The target is a SWIM-type domain-containing protein from Archaea.

Target sequence: MPSKIVPRLKRARRINDEEISIQKLGENRIEAIIGDYHLVIDLENRIILHDCADWSRCIPQKRFCKHLGKLFLTLPKEKSIEILRKIFSEKPYWEFRPYAGF

Starting nanobody, numbered sequentially along the chain: QVQLQESGGGLVQAGGSLRLSCVASGRTENINLMVWFRQAPGKERKFVAAIFVGRPFYAESVKGRFTISRDNAKNTVHLQMNSLKPEDTAVYYCHSRDGRTREKYWGKGTQVTVSS

Predicted starting complex, target first:
């Protein structure tokens, strides 16, 4: 993944593989837990939900935090490329929000 | 433990305004997320607005009409709802999360009904 597309890639690589658990890997929805944090990509509604504190700074700029980086490093390569293309090609229509249980 | 209590709901005509309040009590010093959700009958709960690590965020459907604010001295979050539409009719729930322990808390909800 180019560093321009997945910011914080060095920090993402430092996250242990044991800390990430993919809870759902569906056509329209990915759910993961990284440490105690939640991460959801809702491809149907074009929403990214996450709850780490750095995410609060990422939301206004539609930037990825290290946890999103780790997710894309963990998913199958072809799936990650597919999702990233969809997000970047439609970026003005995507909404980044705090995760609050759904 | 944190307890949340919503207030300020009621019946209002379309175009009108309401101000919801959510008072947090208990051990609130590490709360870093305060969220309003709403749930119409037969529908899933939907995100409305949040204050997350001191910053406001809004669902697209309410931007420009609703304003979330926090009064830290009173441990209270407000949702000012202007230009109300019948589509805003729902039970509005307050939700919070402790930033250190990640414990989650929900209020009981307050009904908002917007008549045409």
């Amino acid at each position: 993944m180019p560093s321009k597309i997945v910011p914080r890639l060095k920090r993402a690589r430092r996250i242990n593989d044991e800390e990430i658990s993919i809870q759902k890997l569906g056509e329209n929805r990915i759910e993961a837990i990284i440490g105690d944090y939640h991460l959801v990509i809702d491809l149907e509604n074009r929403i990214i939900l996450h709850d780490c504190a750095d995410w609060s700074r990422c939301i206004p700029q539609k930037r990825f935090c290290k946890h999103l980086g780790k997710l894309f490093l963990t998913l199958p390569k072809e799936k990650s490329i597919e999702i990233l293309r969809k997000i970047f090609s439609e970026k003005p229509y995507w909404e980044f929000r705090p995760y609050a249980g759904f | 433990q944190v307890q949340l209590q919503e207030s300020g709901g009621g019946l209002v005509q379309a175009g009108g305004s309401l101000r919801l309040s959510c008072v947090a009590s208990g051990r609130t010093e590490n709360i870093n997320l305060m969220v309003w959700f709403r749930q119409a009958p037969g529908k899933e709960r939907k995100f409305v607005a949040a204050i997350f690590v001191g910053r406001p965020f809004y669902a697209e459907s309410v931007k420009g009409r609703f304003t979330i604010s926090r009064d830290n001295a009173k441990n209270t979050v407000h949702l000012q709802m202007n230009s109300l539409k019948p589509e805003d009719t729902a039970v509005y729930y307050c939700h919070s999360r402790d930033g250190r322990t990640r414990e989650k808390y929900w209020g009981k909800g307050t009904q908002v009904t917007v008549s045409s």

All structures and binding outcomes here come from prediction, not experiment.

## Round 1: R55G

For R55G, the model expects binding to fall sharply. In the starting design, our first incumbent, Arg55 of the binder's CDR2 hydrogen-bonds to target Ser56 and lies against Ser56 and Arg57 in a helix. Glycine has no side chain to do either job, and it makes a loop more flexible. Both effects may contribute, but the variant cannot be placed reliably on the target. The change is dropped.

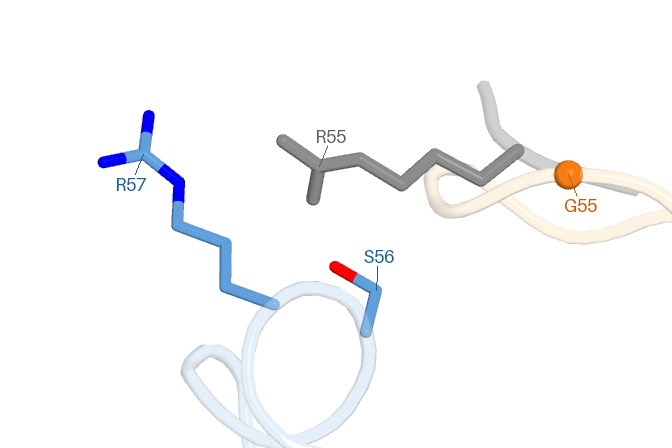
R55G beside target Ser56 and Arg57, with the old side chain gray, the new residue orange and the target's residues blue. These views use one predicted model apiece and draw its polar contacts as dashes; some don't hold up in repeat predictions, and the text doesn't count them.

## Round 2: L33Y

Once L33Y is in place, the binder is predicted to hold the target more loosely. Leu33, in CDR1, rests against Ala100 in a loop near the target's C-terminus. Leucine is a good nonpolar partner for alanine's methyl group, whereas tyrosine is longer, more rigid and polar at its tip. Crowding is plausible, though the variant's position is too uncertain to show it. Leucine stays.

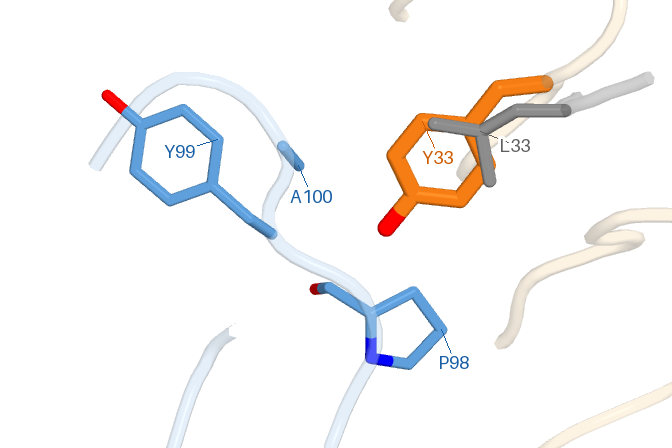
L33Y with target Pro98, Tyr99 and Ala100.

## Round 3: V35L

Per the model, V35L probably impairs recognition of the target. Binder Val35, also in CDR1, meets the same target Ala100. Leucine keeps the hydrophobic character but adds a carbon and moves the branch point outward. With no dependable model of the complex, we can only infer that shape matters here as well as hydrophobicity. The incumbent stands.

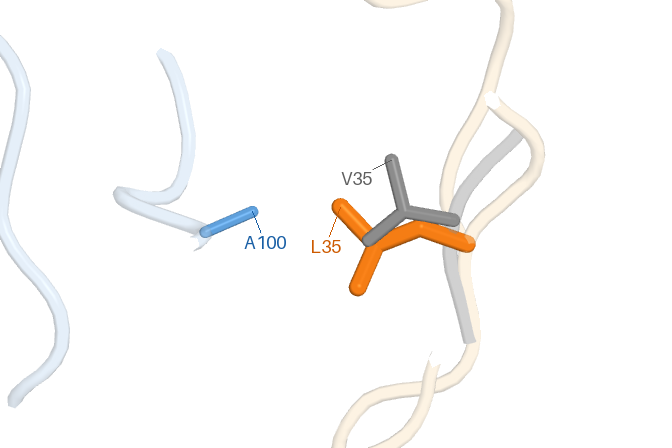
V35L next to target Ala100.

## Round 4: F57Y

The affinity forecast for F57Y is a decline from the incumbent. Phe57, in the binder's CDR2, covers target Ser56, Ile59, Pro60 and Pro98, a largely nonpolar patch. Tyrosine adds only a hydroxyl at the far end of the ring, which may find neither room nor a partner. The variant has no trustworthy placement against which to check that idea, and it is discarded.

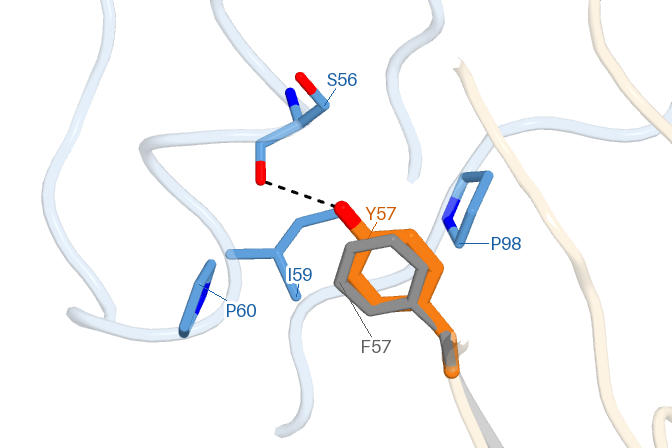
F57Y among target Ser56, Ile59, Pro60 and Pro98.

## Round 5: R55N

For R55N, the model expects binding to fall. Asparagine can form hydrogen bonds, but it is uncharged and much shorter than the binder arginine that reaches target Ser56 and Arg57. How this variant sits is unresolved. Taken with the glycine result, it suggests that arginine's reach is useful and that polarity alone does not replace it. Arg55 is retained.

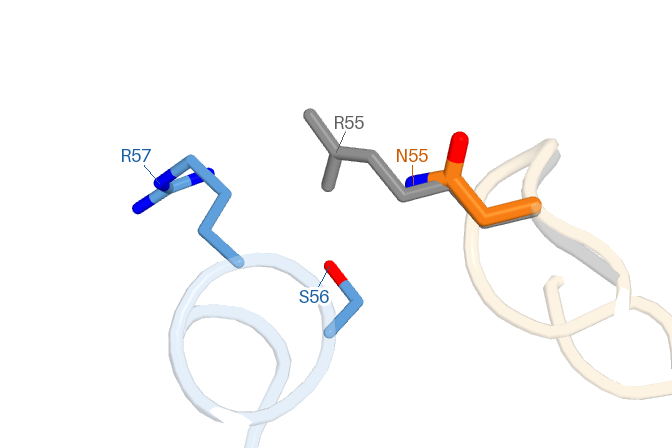
R55N beside target Ser56 and Arg57.

## Round 6: F52Y+R102K

With F52Y+R102K installed, the binder is predicted to grip the target less tightly. Binder Phe52, in CDR2, touches target Asp51, Trp55, Ser56 and Pro98. Binder Arg102, in CDR3, lies against target Asp36 and Tyr37 and forms a salt bridge with Asp51. Tyrosine adds a hydroxyl, while lysine keeps the charge but lacks arginine's flat, branched head. The predicted complex is unreliable and the changes come together, so neither can be singled out. Both are dropped.

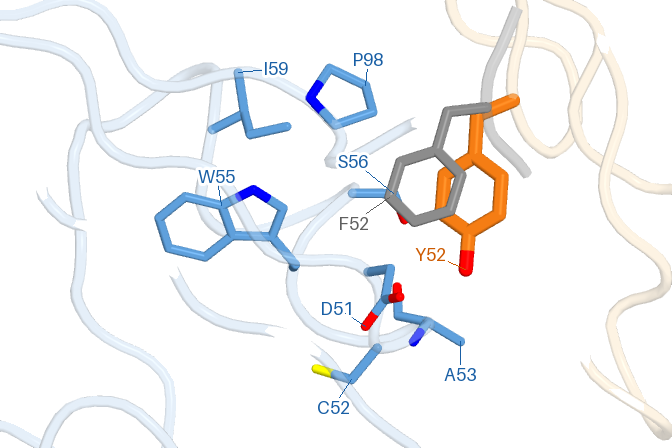
F52Y, with the variant laid onto the earlier design's pose, near target Asp51, Trp55, Ser56 and Pro98.

## Round 7: F57L

According to the model, F57L probably impairs recognition severely. Leucine is hydrophobic like the binder's Phe57, but it presents a branched surface to target Ile59, Pro60 and Pro98 in place of a flat ring. No reliable arrangement emerges, so the cause is uncertain. Being nonpolar is evidently not enough at this position, and the incumbent is unchanged.

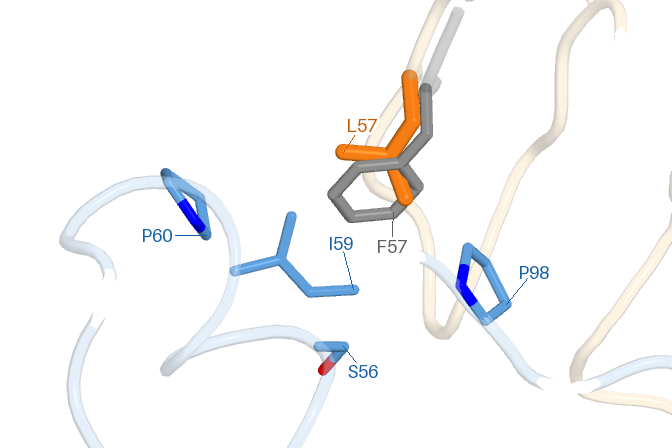
F57L among target Ser56, Ile59, Pro60 and Pro98.

## Round 8: R55S+F57G

Predicted affinity for R55S+F57G shows a steep decline from the incumbent. The pair removes the large CDR2 side chains that meet the target helix from Ser56 to Pro60, leaving a short hydroxyl side chain and a glycine. Lost contact area is a reasonable explanation, but the model cannot settle on a placement, and we cannot divide the loss between the changes. Neither is kept.

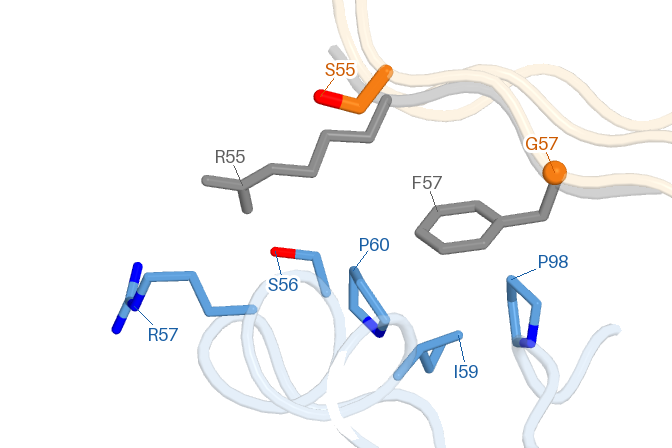
R55S+F57G, with the variant laid onto the earlier design's pose, near target Ser56, Arg57, Ile59, Pro60 and Pro98.

## Round 9: Y58L

For Y58L, the model expects binding to hold roughly steady. Tyr58, in the binder's CDR2, only grazes target Glu95, and leucine does likewise. A residue at the margin of an interface has little contact to lose, which probably explains why the ring and hydroxyl are dispensable. With no gain, the incumbent keeps tyrosine.

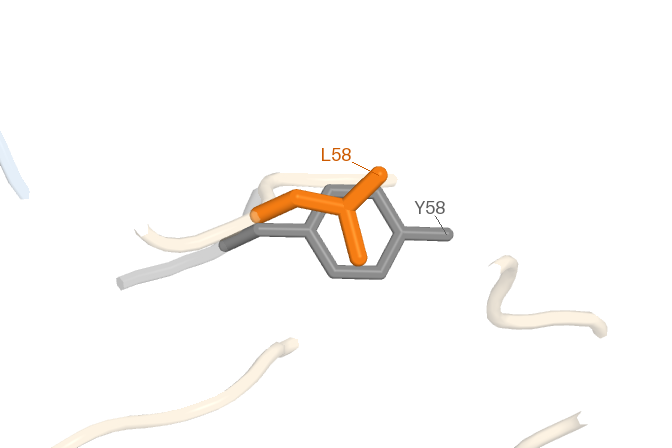
Y58L, with no target residue close enough to be drawn.

## Round 10: A59V+H95R

Once A59V+H95R is introduced, the binder is predicted to bind more tightly. Binder Ala59, in CDR2, just brushes target Glu95, and valine also skims target Arg97. In CDR3, Arg95 preserves both the hydrogen bond that His95 makes to the backbone of target Ala100 and its close contact with that residue.

Elsewhere, binder Leu33 and framework Phe47 gain contact with target Pro98, and binder Phe52 reaches target Ile59. The interface may be seating more closely, though this round cannot say which change is responsible. The double variant becomes the incumbent.

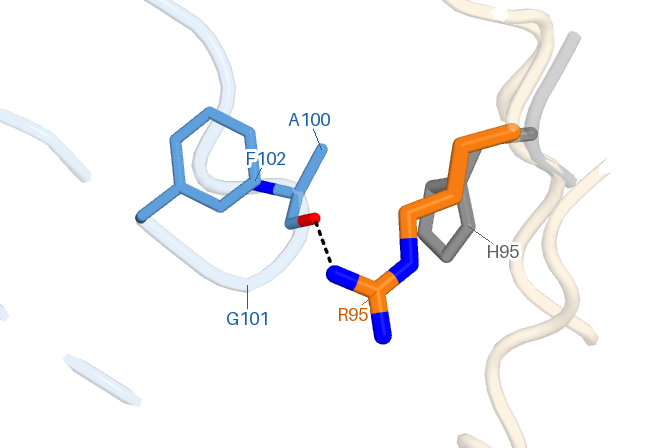
H95R with target Ala100, Gly101 and Phe102.

## Round 11: K104Y

Per the model, K104Y probably enhances recognition of the target. Lys104, in the binder's CDR3, lies along target Ala100 and Gly101. Tyrosine keeps these contacts and adds a hydrogen bond to the backbone of target Tyr99. Small residues leave a loop's backbone accessible, so a flat ring with a polar tip plausibly suits this stretch. The gain comes even though binder Leu33 and Phe47 lose touch with target Pro98. Tyr104 joins the incumbent.

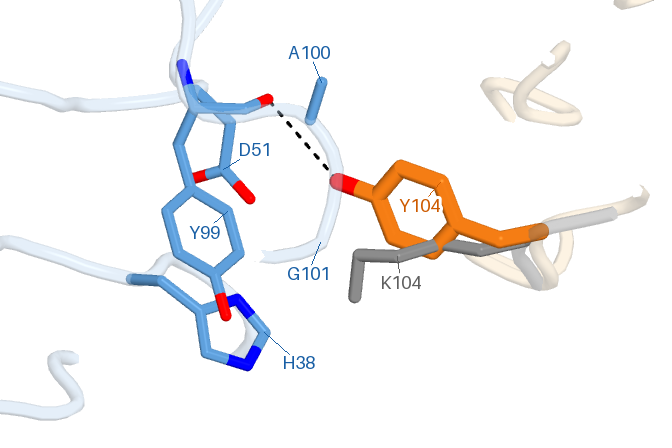
K104Y near target His38, Asp51, Tyr99, Ala100 and Gly101.

## Round 12: R95H

The affinity forecast for R95H is a large drop from the incumbent. This reverts binder position 95 while leaving Val59 and Tyr104 in place. Histidine still hydrogen-bonds to the backbone of target Ala100 and even nestles against that residue. Binder Leu33 also regains target Pro98, and binder Arg97 closes in on target Asp51.

However, binder Val35 loses target Ala100, and binder Tyr104 loses its bond to target Tyr99. We infer that arginine helps hold the target loop where these neighbors can engage it. Arg95 matters in this background and stays.

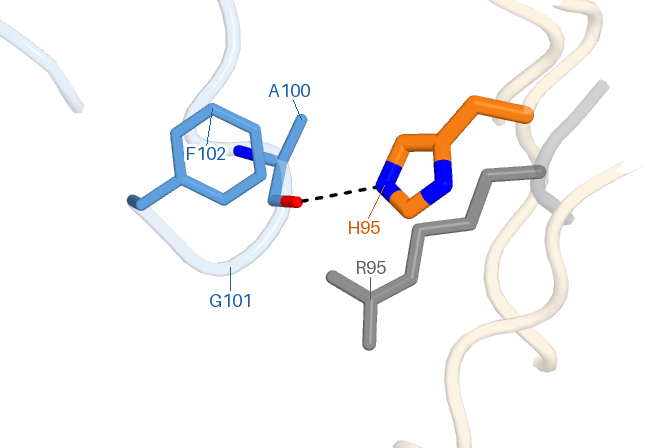
R95H with target Ala100, Gly101 and Phe102.

## Round 13: F52L+R102K

For F52L+R102K, the model expects binding to fall a long way. Binder Leu52 retains target Trp55, Ser56 and Pro98 but loses phenylalanine's contact with Asp51. Binder Lys102 touches target Asp36 and Tyr37 but lacks arginine's salt bridge to Asp51. New hydrogen bonds from binder Arg97 and Tyr104 to that aspartate apparently do not compensate. Both changes give up an interaction with target Asp51, so either could be responsible, and both are discarded.

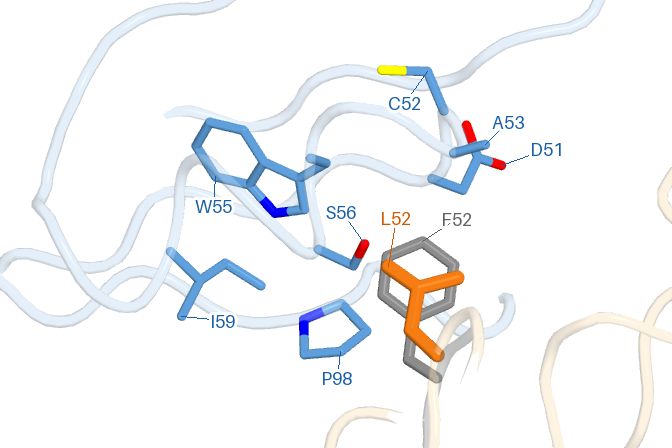
F52L near target Asp51, Trp55, Ser56, Ile59 and Pro98.

## Round 14: F57N

With F57N in place, the binder is predicted to bind about as before. Asparagine keeps target Ile59 and Pro98 but gives up Ser56 and Pro60. Binder Leu33 picks up target Pro98, while binder Val53 loses target Ala53. The contacts do not explain why a small polar residue is tolerated when tyrosine and leucine are not, although those were tried on the starting design. A ring is not essential in this background, but without a gain Phe57 remains.

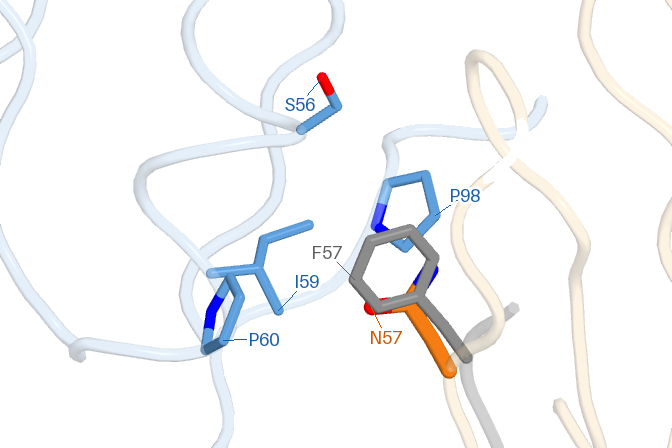
F57N among target Ser56, Ile59, Pro60 and Pro98.

## Round 15: F57W

According to the model, F57W probably does serious harm to recognition. Tryptophan's fused rings may be too bulky for the space that binder Phe57 fills between the target helix and Pro98. This is an inference, since the variant cannot be positioned with any assurance. Size cannot be the whole story here, because leucine also fares poorly. The incumbent stands.

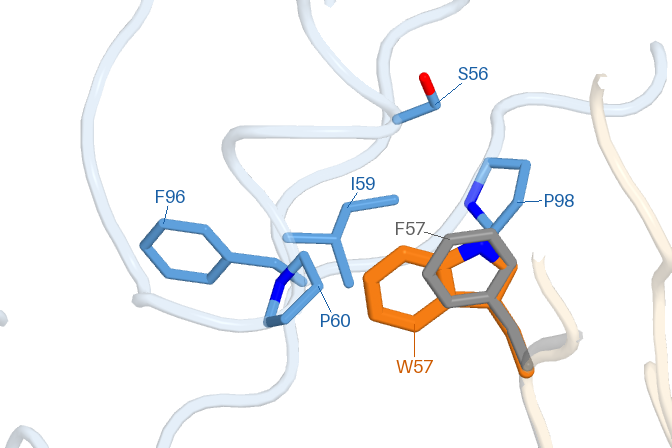
F57W, with the variant laid onto the earlier design's pose, near target Ser56, Ile59, Pro60, Phe96 and Pro98.

## Round 16: V53F

Predicted affinity for V53F shows an improvement over the incumbent. Binder Val53, in CDR2, touches Ala53 and Ser56 of the target helix, and phenylalanine meets the same residues. Their small side chains probably leave room for a ring to cover more surface. Binder Phe47 also regains target Pro98. The change is carried forward.

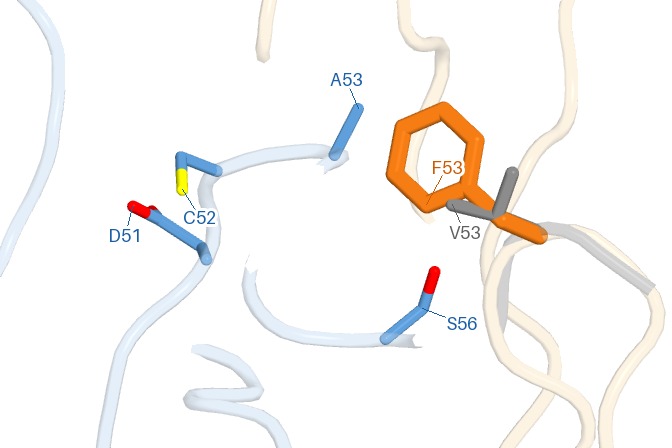
V53F near target Asp51, Cys52, Ala53 and Ser56.

## What the target wants

The best design carries V53F+A59V+H95R+K104Y and is predicted to bind far better than the starting nanobody.

Final sequence: QVQLQESGGGLVQAGGSLRLSCVASGRTENINLMVWFRQAPGKERKFVAAIFFGRPFYVESVKGRFTISRDNAKNTVHLQMNSLKPEDTAVYYCRSRDGRTREYYWGKGTQVTVSS

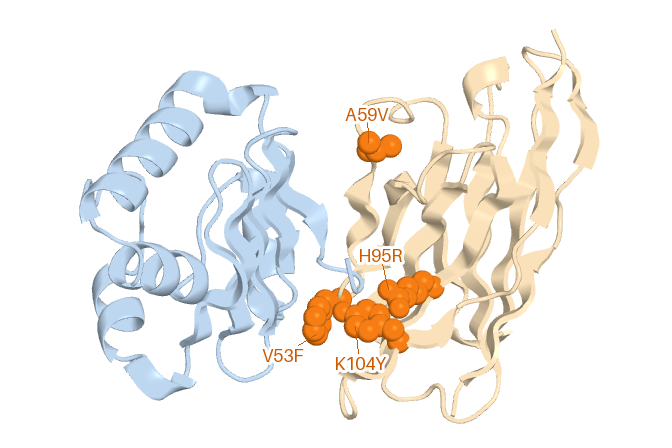
The whole final complex, with the target pale blue, the binder pale orange and side chains that differ from the start as orange spheres.

At the target loop from Tyr99 to Phe102, the predictions favor backbone hydrogen bonds from binder Arg95 and Tyr104, with Leu33 and Val35 against target Ala100. Enlarging either aliphatic residue is disfavored, as is returning position 95 to histidine. Binder framework residues Phe37, Arg45 and Trp106 surround target Phe102, though none is varied here.

Along the target helix and nearby Pro98, the predictions favor phenylalanine at binder positions 52, 53 and 57, with a long arginine at 55. Avoid glycine or asparagine at 55. Position 57 tolerates asparagine in the improved background, but tyrosine, leucine and tryptophan are best avoided. Position 58 is peripheral, and the contribution of Val59 is never isolated.

Around target Asp51, the favored design uses arginines: binder Arg97 forms a salt bridge with it, while Arg102 hydrogen-bonds to target Asp36 and Tyr37. The case for keeping Phe52 and Arg102 rests on paired changes, so their separate importance is uncertain. Binder Glu60 remains close to the like-charged target Glu95, a possible repulsion that goes untested. Overall, the predictions favor fitted nonpolar surfaces, arginine near the target's aspartates, and hydrogen bonds to the backbone of its C-terminal loop.